The binder covered a patch of a PaaI family thioesterase, from unclassified Chloroflexota, made up of an exposed strand edge, a largely hydrophobic helix face and the loops around them. All structures and binding effects described here were predicted by computation, and none was measured.

Target sequence: MRPHGGRIAALRHPRSHPTHADEGTCTFVLPASSWLASPAPVLYGGAIAMLADGALSCAVMTINSAGSSFAPLDLKVNYLRPVLPDGGLLTARATLVHRGRSMAVATAEITNEDGKRVALASSSNMLLPGRPWSDLAGDRELPPPT

Starting minibinder, 84 residues: DDFVIVIEVNMPDDSSKIFKLLMTIVLDGFPASPDSKEQLEKNLKKALKKVKEFAKENGFSDEKKEKLIQIVQFVFQFLSALFQ

Structure prediction before any mutation:
């Protein structure tokens, strides 16, 4: 495995201007590691989908009330460009495109280090105000350490 | 074996104020063993400490602080699932 995590995408991905009302964003940066690759040898589509799902879920969390959960209803990914397992950084930027009382819709764009789009994704999410994650996932929680 | 995760979060609370949280999380080794769970827990504790310091330095409300804590916890649960 190649170390690829010195100076990271946050220095390369400044936001110049958020555009609009219900916009919450979340950006993940992960290397295209060889252990995520298929025998063919490109990254598995599932690995790209997991990166997208993480970013989309994070974006939904930016507008949900503290302590409240949400339930994803779908995930769609359009794979646009193969990704070689060369350790190059993948950036997933997710943005809310709809925020209602009970629903949030987010989209994500996944780009490589050249800024080329390798995938697009979207998800619809049911907001569950007043229902903590413990109600949905059993009794697992991570207390804050001091 | 370092794995650097950068999380940048923009919360749409106020159009004149954009809250950014940039975290570099170094993940030592790859999960395939009980040591991986312990490493993730140690890194989570470090990340939560940084979130609390950031929230204090920027005068965050309890609600904004709790949201950031939840986002960081989610990221580590995601990493746990990805590398377990």
């Amino acid at each position: 495995m190649r170390p690829h995590g010195g100076r990271i995408a946050a220095l390369r991905h400044p936001r110049s201007h958020p555009t609009h009302a219900d916009e919450g964003t979340c950006t993940f940066v992960l290397p295209a590691s060889s252990w995520l690759a298929s025998p063919a040898p490109v990254l598995y589509g599932g690995a790209i989908a997991m990166l997208a799902d993480g970013a989309l879920s994070c974006a939904v969390m930016t507008i949900n009330s503290a302590g409240s959960s949400f339930a994803p209803l779908d995930l769609k990914v359009n794979y646009l460009r193969p990704v070689l397992p060369d350790g190059g950084l993948l950036t997933a930027r997710a943005t809310l495109v709809h925020r209602g009382r009970s629903m949030a819709v987010a989209t994500a764009e996944i780009t490589n280090e050249d800024g080329k789009r390798v995938a697009l994704a979207s998800s619809s999410n049911m907001l569950l105000p007043g229902r903590p994650w413990s109600d949905l996932a059993g009794d697992r929680e991570l207390p804050p350490p001091t | 074996d370092d794995f650097v995760i950068v999380i940048e979060v923009n919360m749409p609370d106020d159009s004149s104020k954009i809250f950014k949280l940039l975290m570099t999380i170094v993940l030592d080794g790859f999960p395939a063993s009980p040591d991986s769970k312990e490493q993730l827990e140690k890194n989570l504790k470090k990340a939560l400490k940084k979130v609390k310091e950031f929230a204090k330095e920027n005068g965050f409300s309890d609600e904004k602080k709790e949201k950031l804590i939840q986002i960081v916890q989610f990221v580590f649960q995601f990493l746990s699932a990805l590398f377990q």

The binder's first strand paired with the target's strand at Thr25 and Thr27, while its second helix lay across target Phe28, Met50, Gly54 and Met61.

The first variant changed binder glutamine 70, which hydrogen-bonded to the backbone of target Gly67, to histidine. The edit was expected to leave affinity intact and was not kept. Histidine lost the bond and only grazed target Met61 and Gly67, suggesting that the bond contributed little in this design.

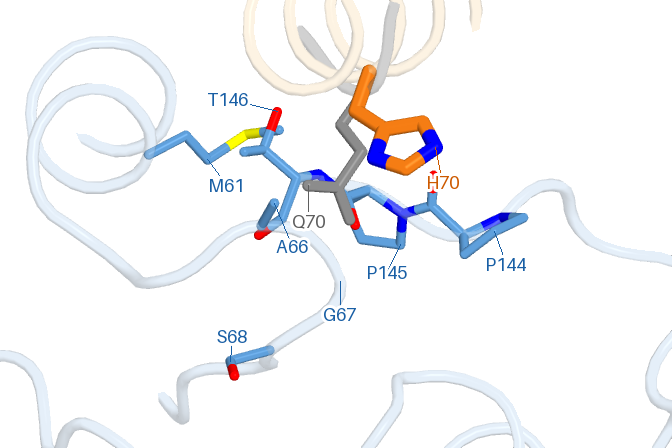
Glutamine 70 (gray) to histidine (orange), with target Met61, Ala66 and Gly67 in blue. Here and below, any dashes link polar atoms that lie close in one sampled model; a bond that most other predictions lack is treated as absent in the text.

Next, binder phenylalanine 3, resting on target Pro31 and Trp35, went to tryptophan, and valine 4, against target Gly5, to serine. With the starting design as the baseline, predicted affinity held level, and neither edit stayed. Tryptophan added target Leu30, Leu36 and a hydrogen bond to Ser33, but serine made little contact, so a gain and a loss may have cancelled.

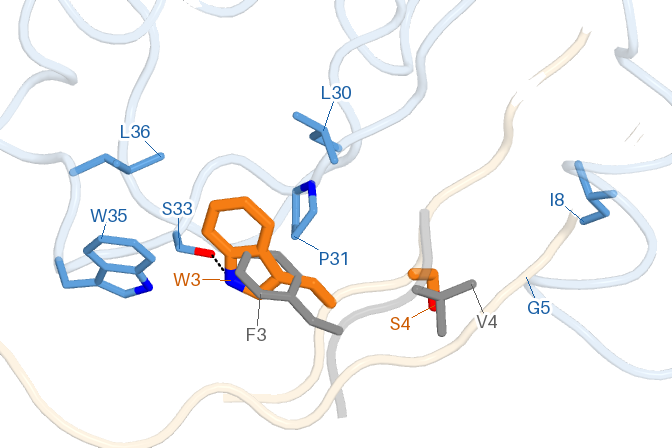
Phenylalanine 3 to tryptophan and valine 4 to serine, near target Gly5, Pro31, Ser33 and Trp35.

Binder proline 12, which met target Glu23, Gly24, Thr62 and Ile63 at the end of the first strand, went to arginine. The computed result was a large gain in affinity, making this the best design so far. Arginine formed a salt bridge with target Glu23, and the pose shifted, bringing binder Val9 against target Cys26 and Cys58. The charge pairing probably helped, though freeing the strand from proline's rigidity could have mattered too.

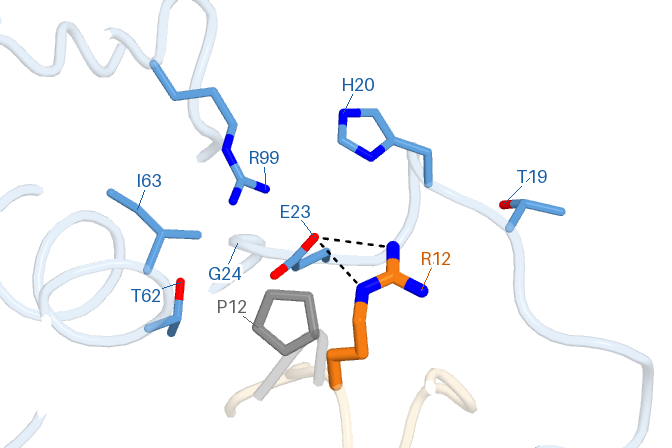
Proline 12 to arginine, near target Glu23, Gly24 and Thr62.

In the same strand, isoleucine 5 to leucine came with methionine 11 to phenylalanine, replacing residues that touched target Leu30 and Thr62, respectively. The pair was expected to lower affinity sharply and was dropped. Both contacts survived, and leucine added target Phe28, so the contacts offered no clear explanation.

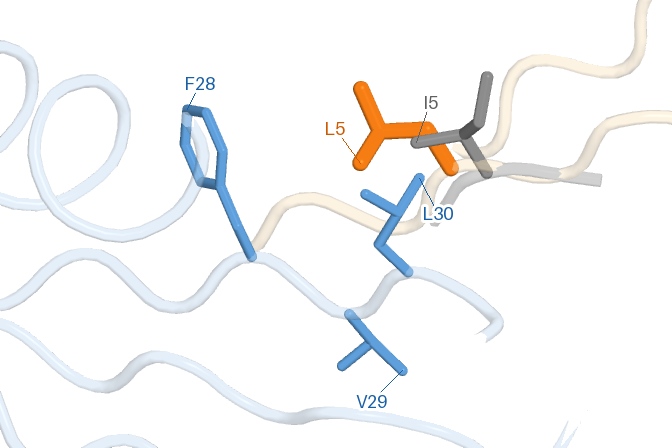
Isoleucine 5 to leucine, beside target Phe28, Val29 and Leu30.

In the binder's second helix, glutamate 63, against target Ala66, went to aspartate, and glutamine 70, bonded to target Gly67, to glutamate. Relative to the best design so far, predicted affinity rose, and both edits were carried forward. Glutamate kept the backbone bond and leaned on target Ala66, which the shorter aspartate hardly reached. As the pose adjusted, binder Lys67 traded its hydrogen bond to target Thr62 for new ones to Met61 and Asn64. A better fit along this loop seemed likely, but neither edit could be credited alone.

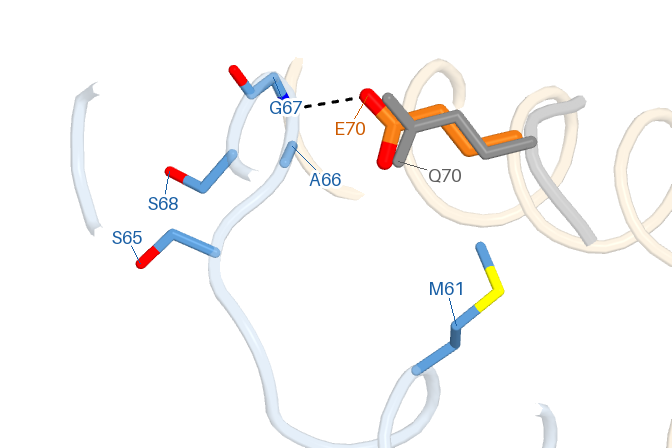
Glutamine 70 to glutamate, near target Met61, Ala66 and Gly67.

Binder glutamate 8, paired through its backbone with target Thr27, went to tyrosine. The prediction was a large loss in affinity, so glutamate stayed. The pairing persisted, but the binder moved and lost hydrogen bonds to target Gly24 and Asn64. Perhaps the bulky ring disturbed how the strand sat.

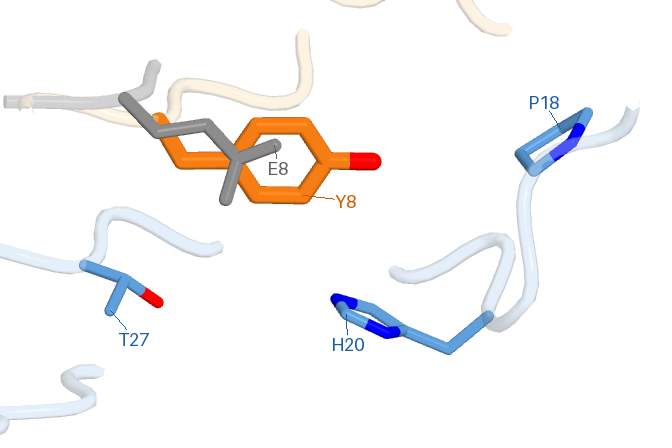
Glutamate 8 to tyrosine, near target Pro18, His20 and Thr27.

Binder isoleucine 7, on target Phe28, went to valine, while leucine 22 in the second strand, on target Arg12, went to isoleucine. These edits were expected to leave affinity about the same and were not adopted. Valine still reached Phe28, and isoleucine made a backbone hydrogen bond with target Ala9. Contacts gained in the shifted pose may have balanced those lost at target Thr19, Met50 and Asn64.

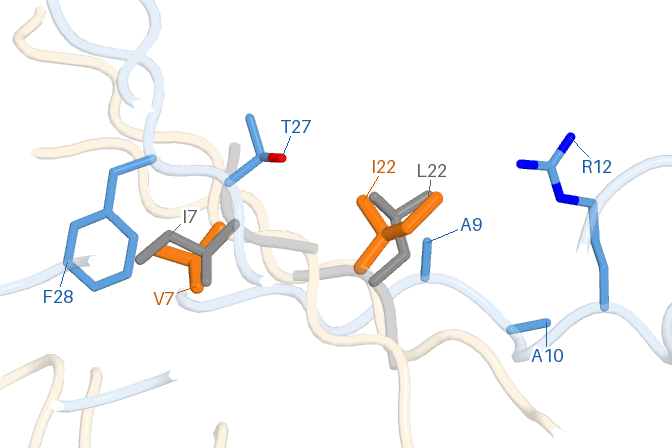
Leucine 22 to isoleucine and isoleucine 7 to valine, with target Ala9, Arg12 and Phe28.

Another variant combined binder leucine 22 to phenylalanine, at the contact with target Arg12, and aspartate 63 to phenylalanine, at a glancing contact with target Ala66. Against the best design so far, modelled affinity fell steeply, and both were discarded. The rings found no new partners, while binder Ile18 lost target Thr19 and binder Lys67 lost a bond to target Asn64. The extra bulk may have unsettled those contacts.

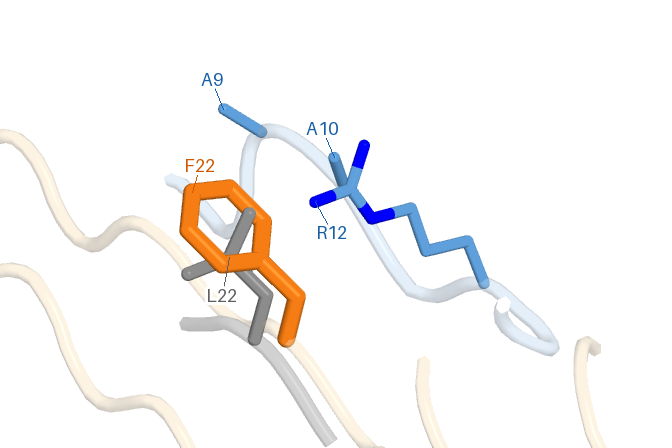
Leucine 22 to phenylalanine, near target Ala9, Ala10 and Arg12.

Binder arginine 12, the partner of target Glu23, went to glutamine, along with alanine 47 to leucine at a first-helix position with no stable target contact. The computed outcome was a large loss in affinity, and the pair was rejected. Glutamine only brushed target Asp22, and leucine stayed off the interface. The missing salt bridge was the likelier cause, although leucine could have affected the binder's fold.

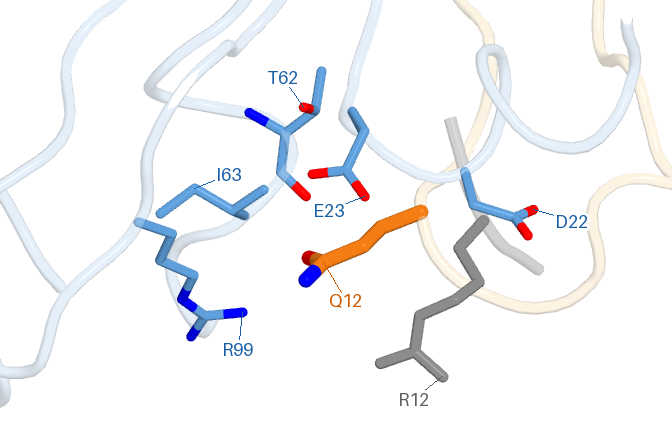
Arginine 12 to glutamine, near target Asp22 and Glu23.

Binder lysine 67, which hydrogen-bonded to target Met61 and Asn64 and lay against Ala66, went to glutamate. This edit was expected to lower affinity greatly and was not kept. No reliable binding pose emerged. Lysine can donate hydrogen bonds to the backbone carbonyls exposed at a helix end, whereas glutamate cannot and was probably repelled there.

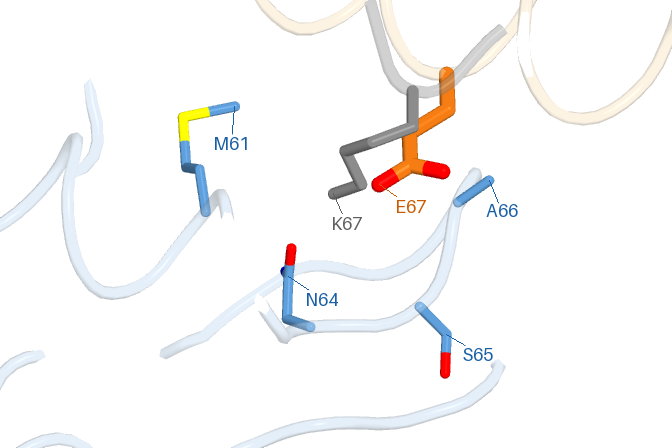
Lysine 67 to glutamate, overlaid on the earlier pose, with target Met61, Asn64 and Ala66.

Binder isoleucine 7, on target Phe28, went to phenylalanine, and leucine 82, on target Trp35 and Met50, to tryptophan. Compared with the best design so far, predicted affinity dropped heavily, so neither stayed. Phenylalanine retained Phe28, and tryptophan spread over target Leu30, Leu36, Ala47, Met50 and Leu51. Despite the wider contact, either ring may have crowded the interface.

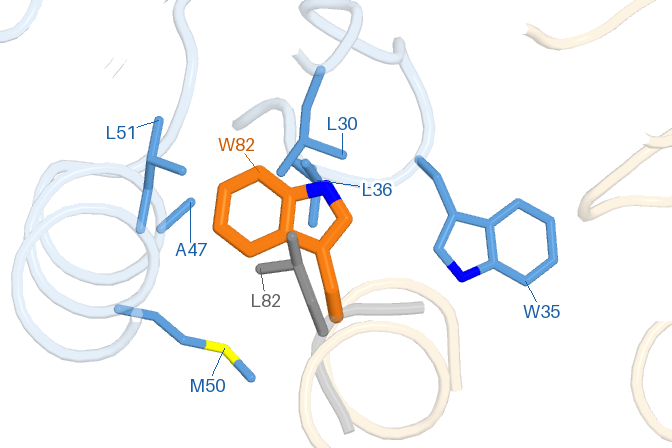
Leucine 82 to tryptophan, among target Leu30, Trp35, Leu36 and Met50.

Binder phenylalanine 74, which reached from the second helix over target Gly54, Ser57, Cys58, Met61 and Pro145, went to glutamate. The predicted loss in affinity was large, and the edit was dropped. The binder could no longer be placed with confidence, plausibly because burying a charge on this mostly nonpolar surface was too costly.

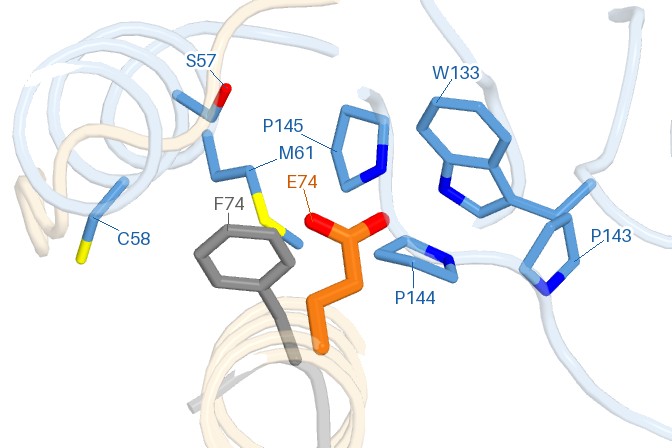
Phenylalanine 74 to glutamate, overlaid on the earlier pose, with target Ser57, Cys58 and Met61.

Binder isoleucine 7 to leucine, at the contact with target Phe28, came with threonine 24 to serine, at a second-strand position lacking a steady partner. Together they were expected to lower affinity severely and were set aside. There was no dependable pose to interpret. Both edits removed beta-branched residues, which favor strands, so the binder's sheet may have suffered.

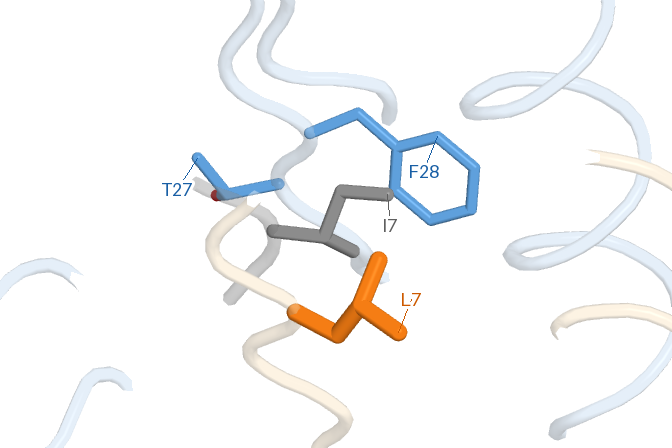
Isoleucine 7 to leucine, beside target Thr27 and Phe28.

Binder arginine 12, salt-bridged to target Glu23, went to asparagine, and phenylalanine 74, spanning the target helix from Gly54 to Met61, to threonine. Computed affinity came out far below that of the best design so far, which stood. Asparagine made only a neutral hydrogen bond to Glu23, and threonine touched just Met61. Either the lost charge pairing or the reduced coverage could have been responsible.

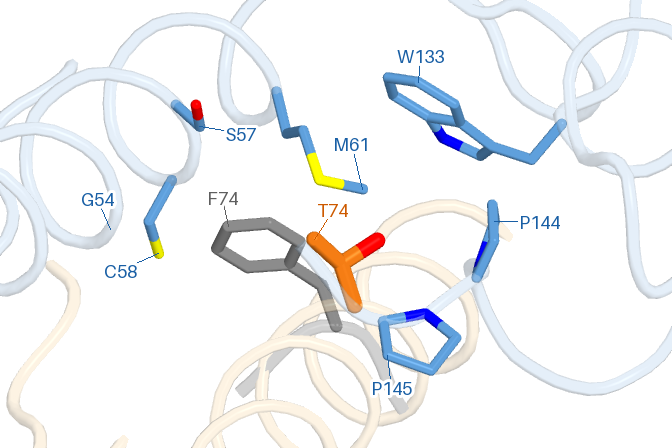
Phenylalanine 74 to threonine, near target Gly54, Ser57, Cys58 and Met61.

Binder asparagine 10, which touched target Asp22 and paired with the Gly24 and Thr25 backbone, went to valine, while lysine 20, on target Pro18, went to arginine. The prediction was a gain in affinity, and this became the best design so far. Valine kept those contacts and added Pro18, while arginine held Pro18 and hydrogen-bonded to the backbone of target Ser16. Valine's preference for strands and arginine's longer reach may each have helped, but they were not tested separately.

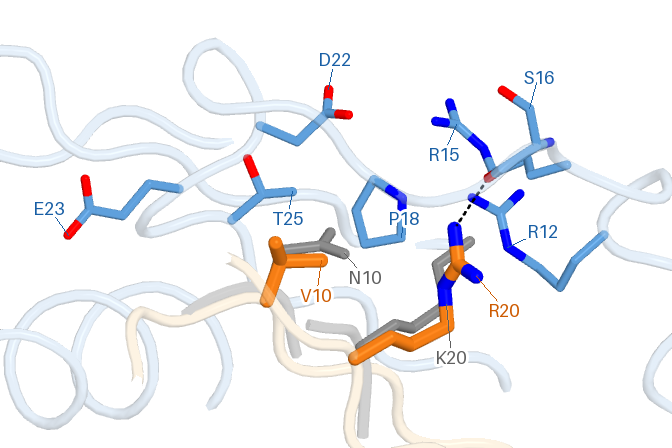
Asparagine 10 to valine and lysine 20 to arginine, with target Ser16, Pro18, Asp22 and Thr25.

Binder phenylalanine 3, now on target Pro31 and Ser33, went to tryptophan, together with arginine 20 to phenylalanine at the contact with target Ser16 and Pro18. The pair was expected to lower affinity and was not retained. Tryptophan again added target Leu30 and Leu36, but the new phenylalanine only skimmed target residues Ala10 to His13. Since tryptophan had been tolerated in an earlier pair, losing arginine's contacts seemed the likelier cause.

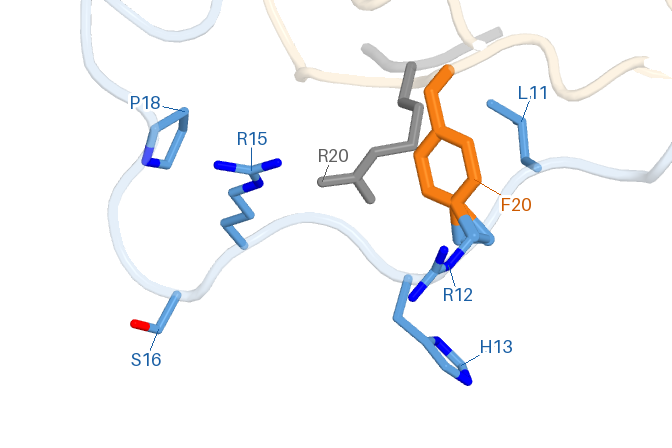
Arginine 20 to phenylalanine, near target Arg12, His13, Ser16 and Pro18.

Binder phenylalanine 74, on target Gly54, Ser57, Cys58 and Met61, went to leucine, and valine 75, scarcely reaching target Phe28, to alanine. Predicted affinity stayed near that of the best design so far, so neither was taken up. Leucine kept Ser57 and Cys58, alanine settled against Phe28, and binder Ile71 gained target Cys58 and Thr62. This hydrophobic repacking apparently compensated for the missing ring.

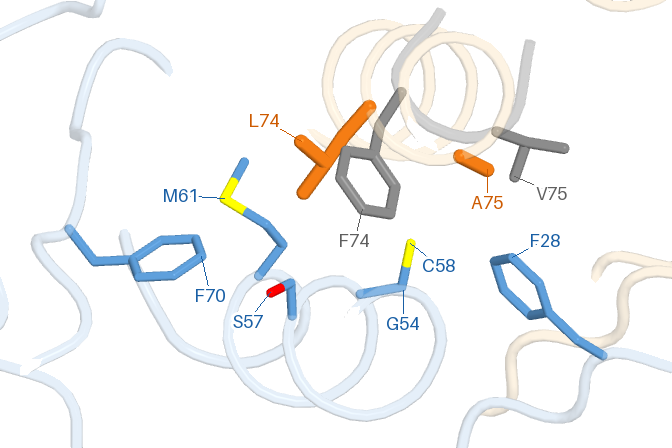
Phenylalanine 74 to leucine and valine 75 to alanine, with target Phe28, Ser57, Cys58 and Met61.

Binder proline 31, a loop residue resting on target Trp35, went to lysine. The computed result was a loss in affinity, and proline stayed. Lysine found no steady partner, and binder Phe83 lost its hydrogen bond to target Trp35 and its contact with Leu36. Proline's compact ring probably suited the tryptophan better than a flexible, charged chain did.

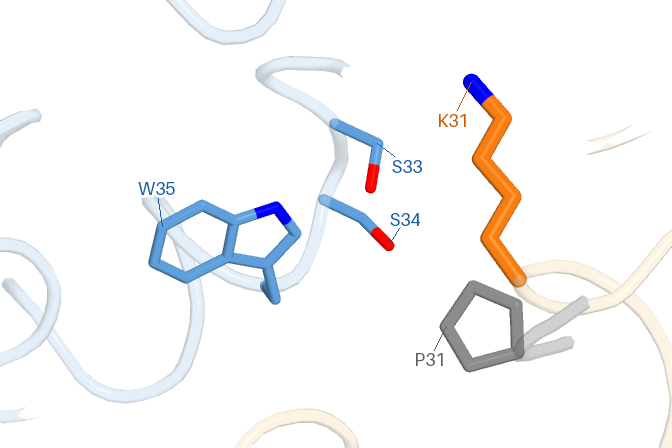
Proline 31 to lysine, near target Ser33, Ser34 and Trp35.

The best design overall carried asparagine 10 to valine, proline 12 to arginine, lysine 20 to arginine, glutamate 63 to aspartate and glutamine 70 to glutamate. It was predicted to bind far better than the start, with a confidently modelled interface.

Final sequence: DDFVIVIEVVMRDDSSKIFRLLMTIVLDGFPASPDSKEQLEKNLKKALKKVKEFAKENGFSDDKKEKLIEIVQFVFQFLSALFQ

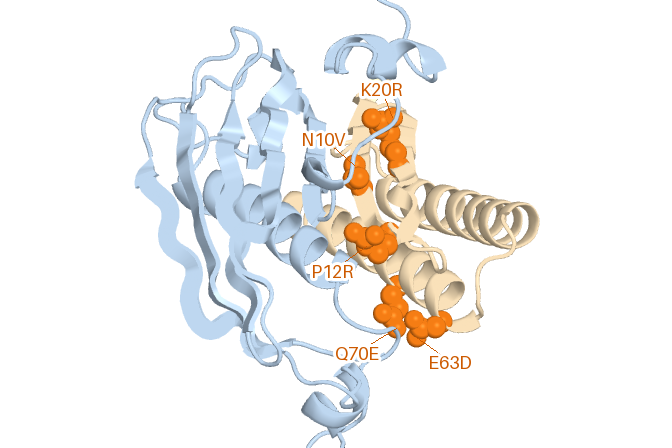
The final complex, with the target pale blue, the binder pale orange and side chains that differ from the start as orange spheres.

The predictions favored a binder strand paired with the target from Gly24 to Val29, with beta-branched residues at binder positions 5, 7 and 10, though that preference rested on combined edits. The clearest polar needs were arginine at binder position 12, facing target Glu23, and lysine at 67, donating hydrogen bonds to the backbone of target Met61 and Asn64. Binder Arg20 and Glu70 also bonded to the target backbone, each arriving as part of a favorable pair.

On the target's helix face, the predictions favored a sizeable hydrophobic side chain at binder position 74, either phenylalanine or, alongside alanine at 75, leucine. Binder Phe78 and Leu82 extended that nonpolar surface, and binder Pro31 covered target Trp35. The changes to avoid were glutamate at binder position 67 or 74, tyrosine at 8 and lysine at 31. Adding large aromatic residues never improved predicted affinity, even when they touched more of the target.